The target was a DUF6504 domain-containing protein from Chloroflexota.

Target sequence: MTYLWPDGDPIEVQADALGTPLQFTWQGQSHAVERVARRWRVDVDWWRGRVWREYFKLTTQTGLLVVIYRDFMGDTWYLQRLYD

Starting minibinder sequence: QISVNQAIGVIAAALMESPEDLALDVLLFGRQDPNVVGKAISIIGAVDRIEKIVKQYVKENDVSKKDKKVLDEVIKLAKKHHSKGNFRIYPVQ

Predicted starting complex, target first:
Amino acid sequence: MTYLWPDGDPIEVQADALGTPLQFTWQGQSHAVERVARRWRVDVDWWRGRVWREYFKLTTQTGLLVVIYRDFMGDTWYLQRLYD
Amino acid sequence: QISVNQAIGVIAAALMESPEDLALDVLLFGRQDPNVVGKAISIIGAVDRIEKIVKQYVKENDVSKKDKKVLDEVIKLAKKHHSKGNFRIYPVQ
């Protein structure tokens, strides 16, 4: 069962110098990153906007498997998908 | 009601990661507004690839007649739209 936030659910992220997330806080809970399974970028630029993001599929030491992303347009982070 | 940018963000992400997630996302949003989803797919520039993924999903899963019609309509609308973006989706090491 998969949960999806189409607009993204806001998170606070501590990342390393290469932009790799080390820890994030989601809905008041801290989650240390265990493993980044996949890392990819999406850049879709069209006349009414731009979707420019870096996605991470990762596991946490607290037992989550999620997709989070950094939105380069606003320099903010979001959780997009949670696998159950 | 979903927007085109919301659909782009979810579908483009799934395209790189998971054919199953992609097909389910197309269906979920297509039930709400197939025209918005069709436009998003056209802008991403991956209509043929997404059509193949959706058709394979229908072959491999028990998809209702209603849901199959939603998927067919989304693809038909995606082929009808001529909106094109400049798009790049790629892994990062």
């Amino acid at each position: 069962m998969t949960y999806l936030w189409p607009d993204g659910d806001p998170i606070e992220v501590q990342a390393d110098a290469l932009g790799t997330p080390l820890q994030f806080t989601w809905q008041g809970q801290s989650h240390a990153v265990e493993r980044v399974a996949r890392r990819w970028r999406v850049d879709v630029d069209w006349w009414r906007g731009r979707v420019w993001r870096e996605y991470f599929k990762l596991t946490t030491q607290t037992g989550l498997l999620v997709v989070i992303y950094r939105d380069f347009m606003g320099d903010t982070w979001y959780l997009q998908r949670l696998y159950d | 009601q979903i927007s085109v940018n919301q659909a782009i963000g979810v579908i483009a992400a799934a395209l790189m990661e998971s054919p199953e997630d992609l097909a389910l996302d197309v269906l979920l949003f297509g039930r709400q507004d197939p025209n918005v989803v069709g436009k998003a797919i056209s802008i991403i520039g991956a209509v043929d690839r997404i059509e193949k993924i959706v058709k394979q999903y229908v072959k491999e899963n028990d998809v209702s007649k209603k849901d199959k019609k939603v998927l067919d309509e989304v693809i038909k609308l995606a082929k009808k739209h001529h909106s094109k973006g400049n798009f790049r989706i790629y892994p990062v090491q």

All structures and binding outcomes described here were computed rather than measured.

The first trial, p.Lys39Asp, was predicted to be neutral relative to the starting design, which remained the baseline (the best design so far). In the binder's third helix, Lys39 had only grazed target Trp46, and Asp39 made no persistent contact. Binder Gly9 gained a backbone hydrogen bond to target Gln80, to no evident advantage.

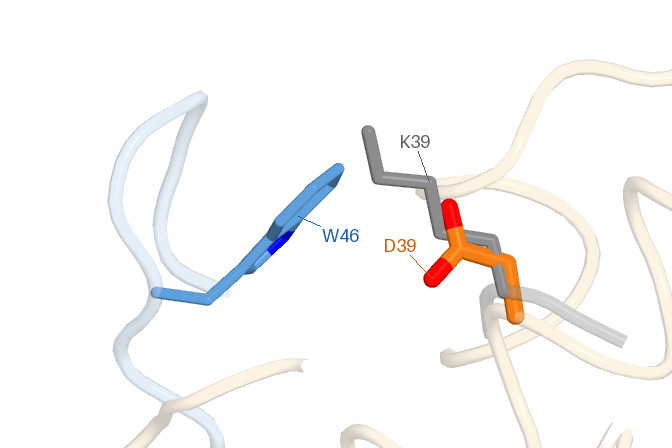
Binder p.Lys39Asp near target Trp46, with the old side chain in gray, the new one in orange and the target in blue. Here and below, any dashes link polar atoms that lie close in one sampled model; some don't hold up in repeat predictions, and the text doesn't count them.

With p.Gln6Thr, the design was predicted to bind better and became the baseline. Gln6, in the first helix, had packed against and hydrogen-bonded to target Asp7. Threonine kept both interactions and also met target Pro6. Its short, branched side chain probably suited this loop by offering a hydroxyl to the aspartate and a nonpolar surface to the proline.

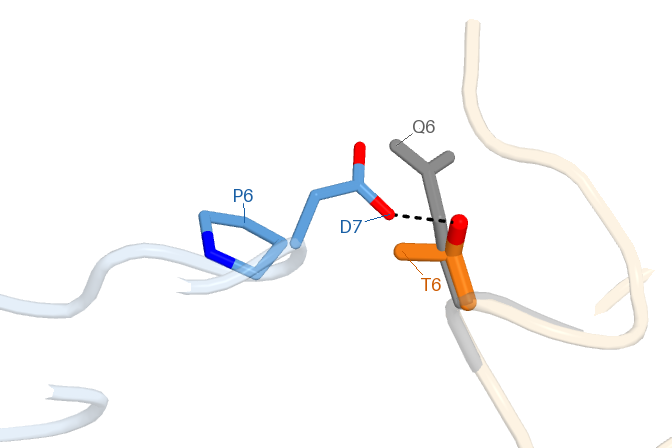
Binder p.Gln6Thr with target Pro6 and Asp7.

Further along that helix, p.Glu17Asp was expected to enhance affinity and was also carried forward. In the baseline, Glu17 had rested against target Trp40 and Lys57, forming a salt bridge with the lysine. Asp17 retained these contacts and added packing and a salt bridge with target Arg38, suggesting that the shorter side chain fitted this patch more closely.

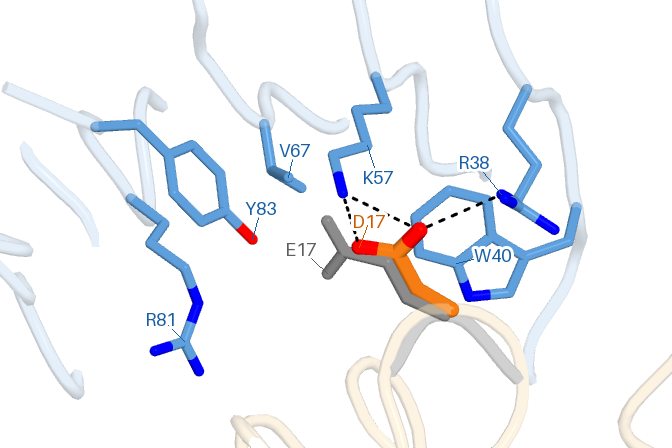
Binder p.Glu17Asp among target residues including Arg38, Trp40 and Lys57.

The p.Ile8Trp variant was predicted to bind far worse and was set aside. Ile8 had projected from the first helix into a hydrophobic cluster of target Val44, Trp46 and Val51. The variant could not be placed reliably on the target, so its contacts were unknown, but the indole was plausibly too large for the site.

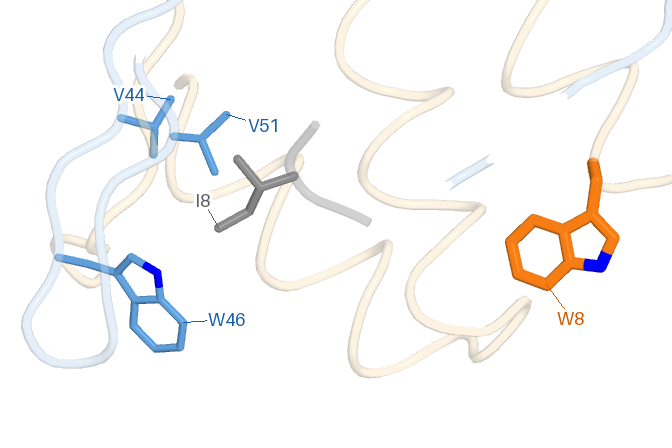
Binder p.Ile8Trp laid onto the baseline pose, with target Val44, Trp46 and Val51.

Nearby, p.Asn5Leu left predicted affinity essentially unchanged. Asn5 had hydrogen-bonded to and packed against target Trp46, whereas leucine lay against target Gly49 and Val51, perhaps an even exchange. Like every neutral substitution, it was not carried forward.

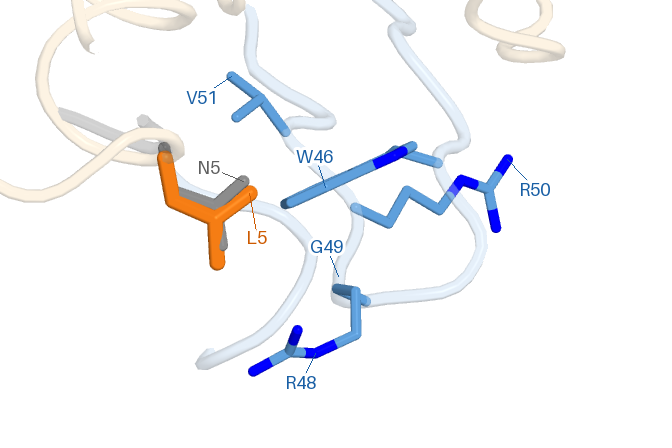
Binder p.Asn5Leu near target Trp46, Gly49 and Val51.

In a binder loop, p.Lys84Met was predicted to be neutral. Lysine had no lasting contact with the target, while methionine reached target Trp47. Although methionine often pairs well with aromatic rings, this contact apparently added little.

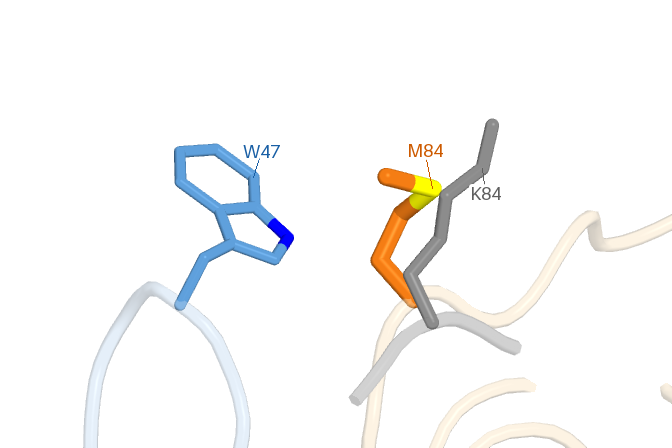
Binder p.Lys84Met beside target Trp47.

The second-helix substitution p.Asp21Asn was expected neither to enhance nor to reduce affinity. Asparagine preserved the packing against target Arg81 and the hydrogen bond to target Tyr83, but lost the salt bridge to Arg81. Binder Asp17 also exchanged its salt bridge with target Arg38 for a hydrogen bond to Tyr83. A charge at position 21 thus seemed dispensable.

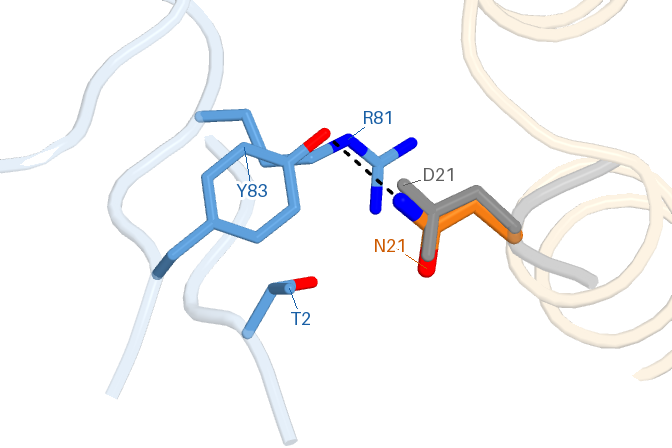
Binder p.Asp21Asn with target Arg81 and Tyr83.

In the binder's strand, p.Tyr90Phe gave a design predicted to bind about as well as the baseline. Either ring lay against target Arg41, implying little need for the hydroxyl. The backbone hydrogen bond to Arg41 was no longer seen, nor was the contact between binder Ile89 and target Val42, yet neither loss carried an apparent cost.

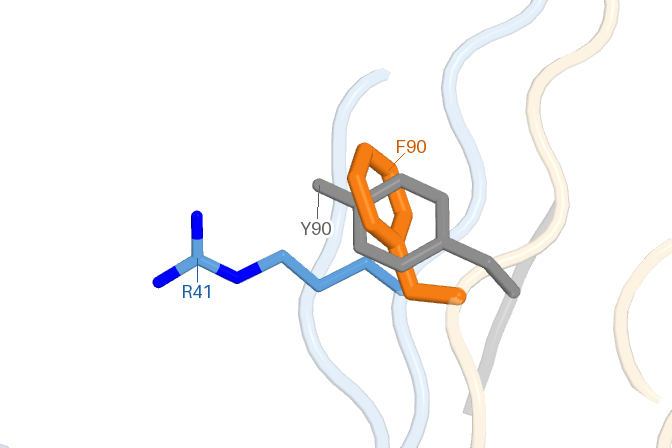
Binder p.Tyr90Phe beside target Arg41.

Back in the loop, p.Lys84Phe made no appreciable difference to predicted binding. Where lysine had lacked a stable partner, phenylalanine merely brushed target Trp46. Neither hydrophobic replacement had made a useful anchor of this position.

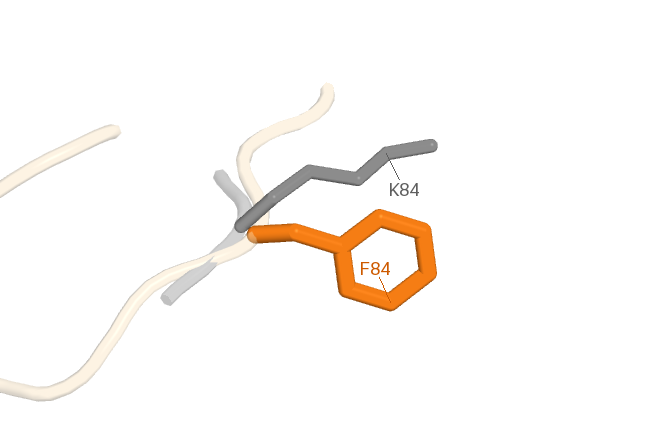
Binder p.Lys84Phe, with no target residue close enough to be drawn.

The p.Asn5Asp variant was expected to be neither a stronger nor a weaker binder. Aspartate kept the hydrogen bond to target Trp46 but not asparagine's packing against it. Binder position 5 therefore appeared to tolerate amide, acidic and aliphatic side chains alike.

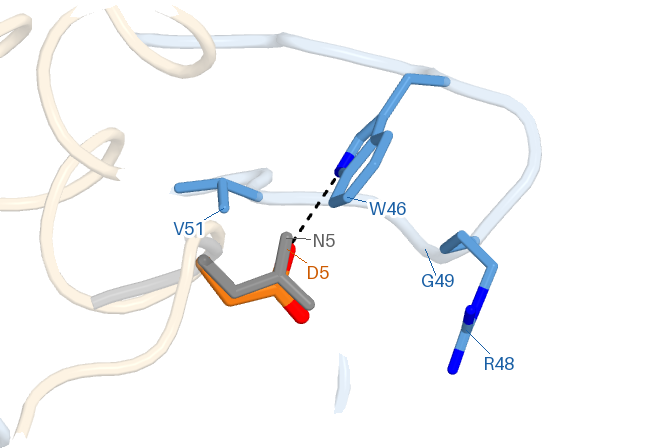
Binder p.Asn5Asp near target Trp46, Arg48, Gly49 and Val51.

A charge reversal in the strand, p.Arg88Glu, was predicted to be neutral. Both residues formed a main-chain hydrogen bond with the backbone of target Asp43. Such pairing does not involve the side chain, which may explain why an acid was tolerated opposite an aspartate.

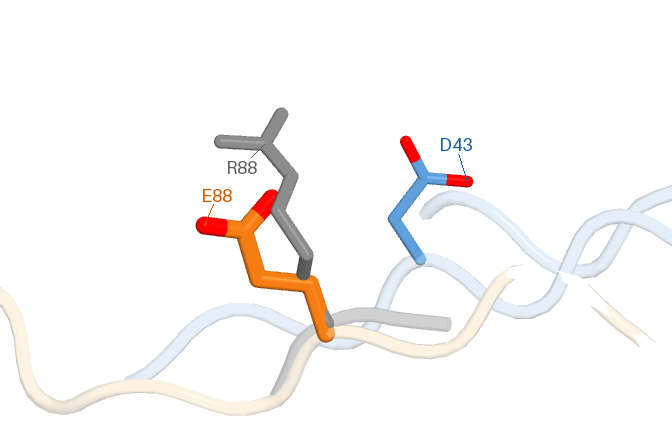
Binder p.Arg88Glu beside target Asp43.

Predicted affinity held steady with p.Val10Phe in the first helix. Valine and phenylalanine each contacted target Leu4 and Pro6. This nonpolar surface seemed to have room for a ring, but the added bulk found no new partner.

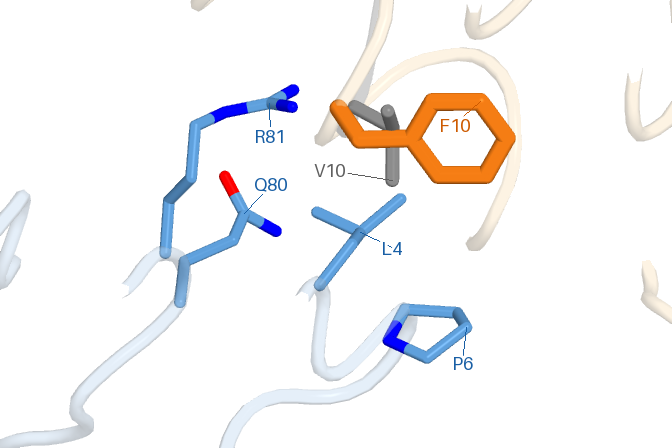
Binder p.Val10Phe with target Leu4, Pro6, Gln80 and Arg81.

In the third helix, p.Ile43Phe was expected to leave affinity much as it was. Isoleucine had leaned on target Trp46, and phenylalanine spanned both Trp46 and Trp47, while binder Gly9 gained a backbone hydrogen bond to target Gln80. The contacts did not explain the lack of benefit.

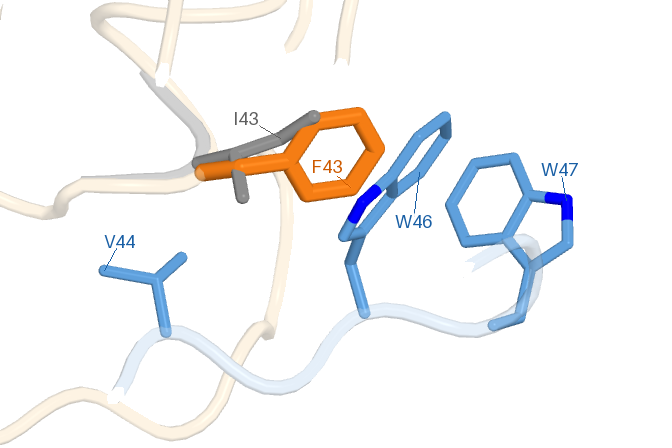
Binder p.Ile43Phe near target Val44, Trp46 and Trp47.

The substitution p.Asp21Leu was predicted to be strongly deleterious and was not retained. Aspartate had engaged target Arg81 and Tyr83, whereas the leucine variant yielded no trustworthy binding mode. Since asparagine had been tolerated, loss of charge alone was an unlikely cause. More plausibly, this polar site disfavored a hydrophobic side chain unable to hydrogen-bond to Tyr83.

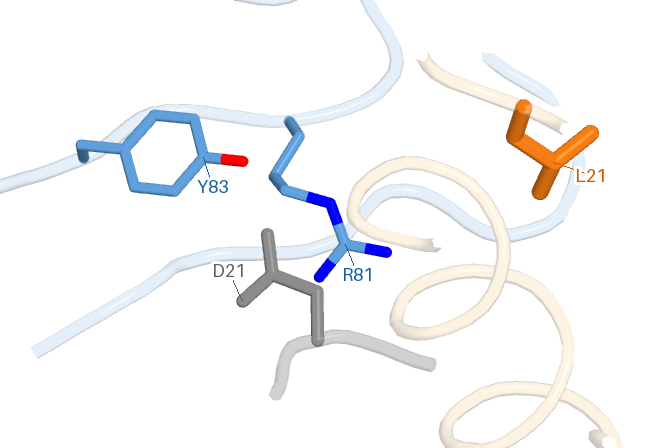
Binder p.Asp21Leu laid onto the baseline pose, with target Arg81 and Tyr83.

With p.Ile89Val, the design was predicted to bind on a par with the baseline. This strand residue had touched target Val42 and Val44, and after losing one carbon it reached only Val42. The second contact appeared to be expendable.

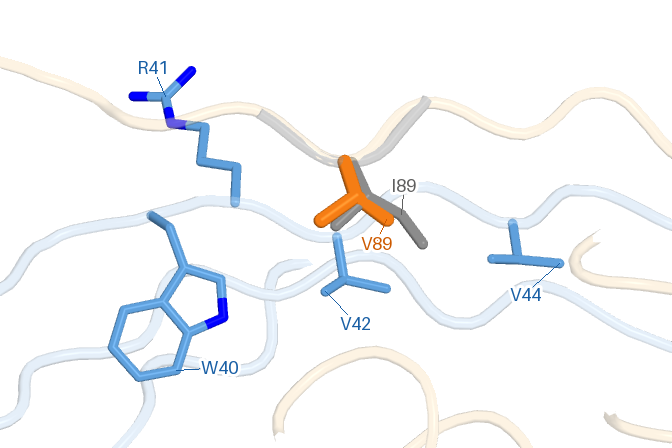
Binder p.Ile89Val near target Val42 and Val44.

On the same strand, p.Phe87Ala was predicted to be beneficial and entered the baseline. Alanine still contacted target Val44, as phenylalanine had, and binder Asn5 ceased to pack against target Trp46. These contacts did not account for the gain, although removing the ring may have eased crowding where the binder and target strands met.

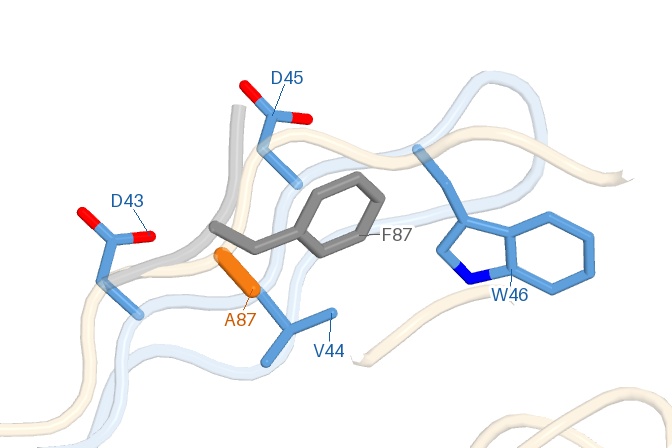
Binder p.Phe87Ala with target Asp43, Val44, Asp45 and Trp46.

The loop substitution p.Ser18Asn had little effect on expected affinity. Serine had made no sustained contact, and the slightly longer asparagine only skimmed target Lys57, consistent with a position at the rim of the interface.

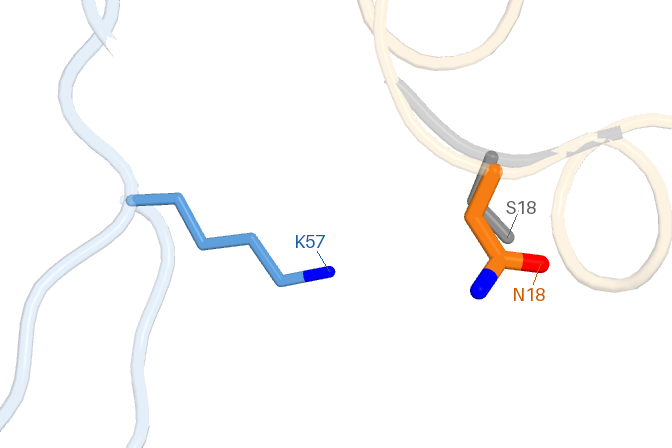
Binder p.Ser18Asn beside target Lys57.

At the adjacent position, p.Asp17Tyr was predicted to be neutral. Tyrosine lay against target Arg38 and Trp40 but gave up both salt bridges and all contact with target Lys57, and binder Met16 lost its packing against Trp40. Aromatic contact may have compensated. Aspartate and tyrosine both packed against Arg38, unlike glutamate, so fit there may have mattered more than charge.

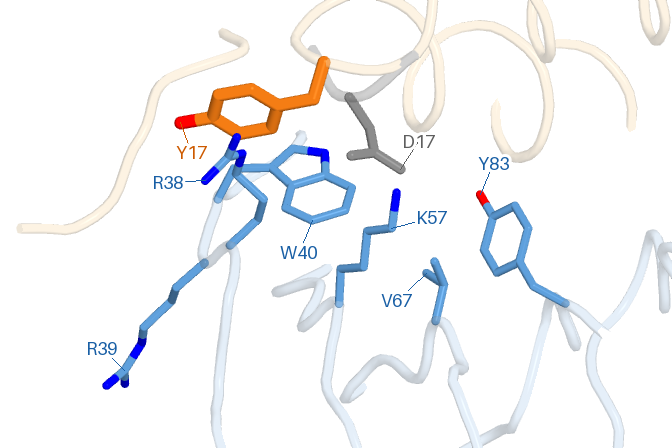
Binder p.Asp17Tyr among target residues including Arg38, Trp40 and Lys57.

The best design of the series carried p.Gln6Thr + p.Glu17Asp + p.Phe87Ala. It was expected to be a far stronger binder than the starting design, and its interface was modelled with confidence.

Final sequence: QISVNTAIGVIAAALMDSPEDLALDVLLFGRQDPNVVGKAISIIGAVDRIEKIVKQYVKENDVSKKDKKVLDEVIKLAKKHHSKGNARIYPVQ

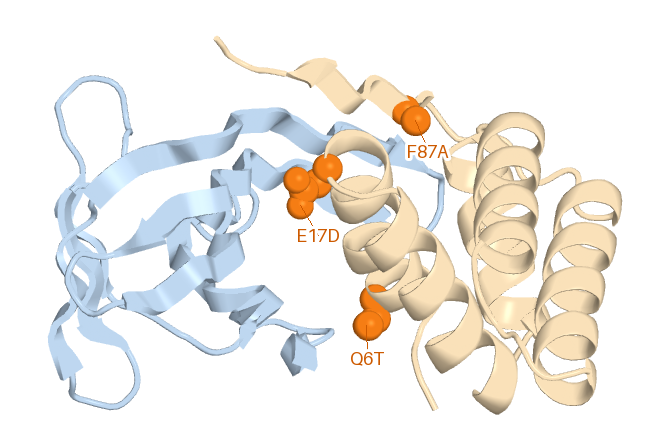
The final complex, with the target in pale blue, the binder in pale orange and the side chains of p.Gln6Thr + p.Glu17Asp + p.Phe87Ala as orange spheres.

Overall, the predictions favored a binder whose first helix lay across the target's sheet while its strand paired with the backbone from target Arg39 to Asp45. In that helix, they favored threonine at position 6 against target Pro6 and Asp7, a moderately sized aliphatic residue at position 8 against target Val44, Trp46 and Val51, and aspartate or tyrosine at position 17 against target Arg38 and Trp40. Binder position 21 was best served by a small hydrogen-bonding residue, aspartate or asparagine, facing target Arg81 and Tyr83, and position 87 by alanine rather than phenylalanine. Other binder residues, including Ala12, Ala13, Asp25, Phe29 and Val92, also formed the interface but were never varied.

The substitutions predicted to be most worth avoiding were a bulky tryptophan at position 8 and a nonpolar leucine at position 21. Extra hydrophobic contact with target Trp47, and charge reversal at binder position 39 or 88, offered no expected gain in affinity.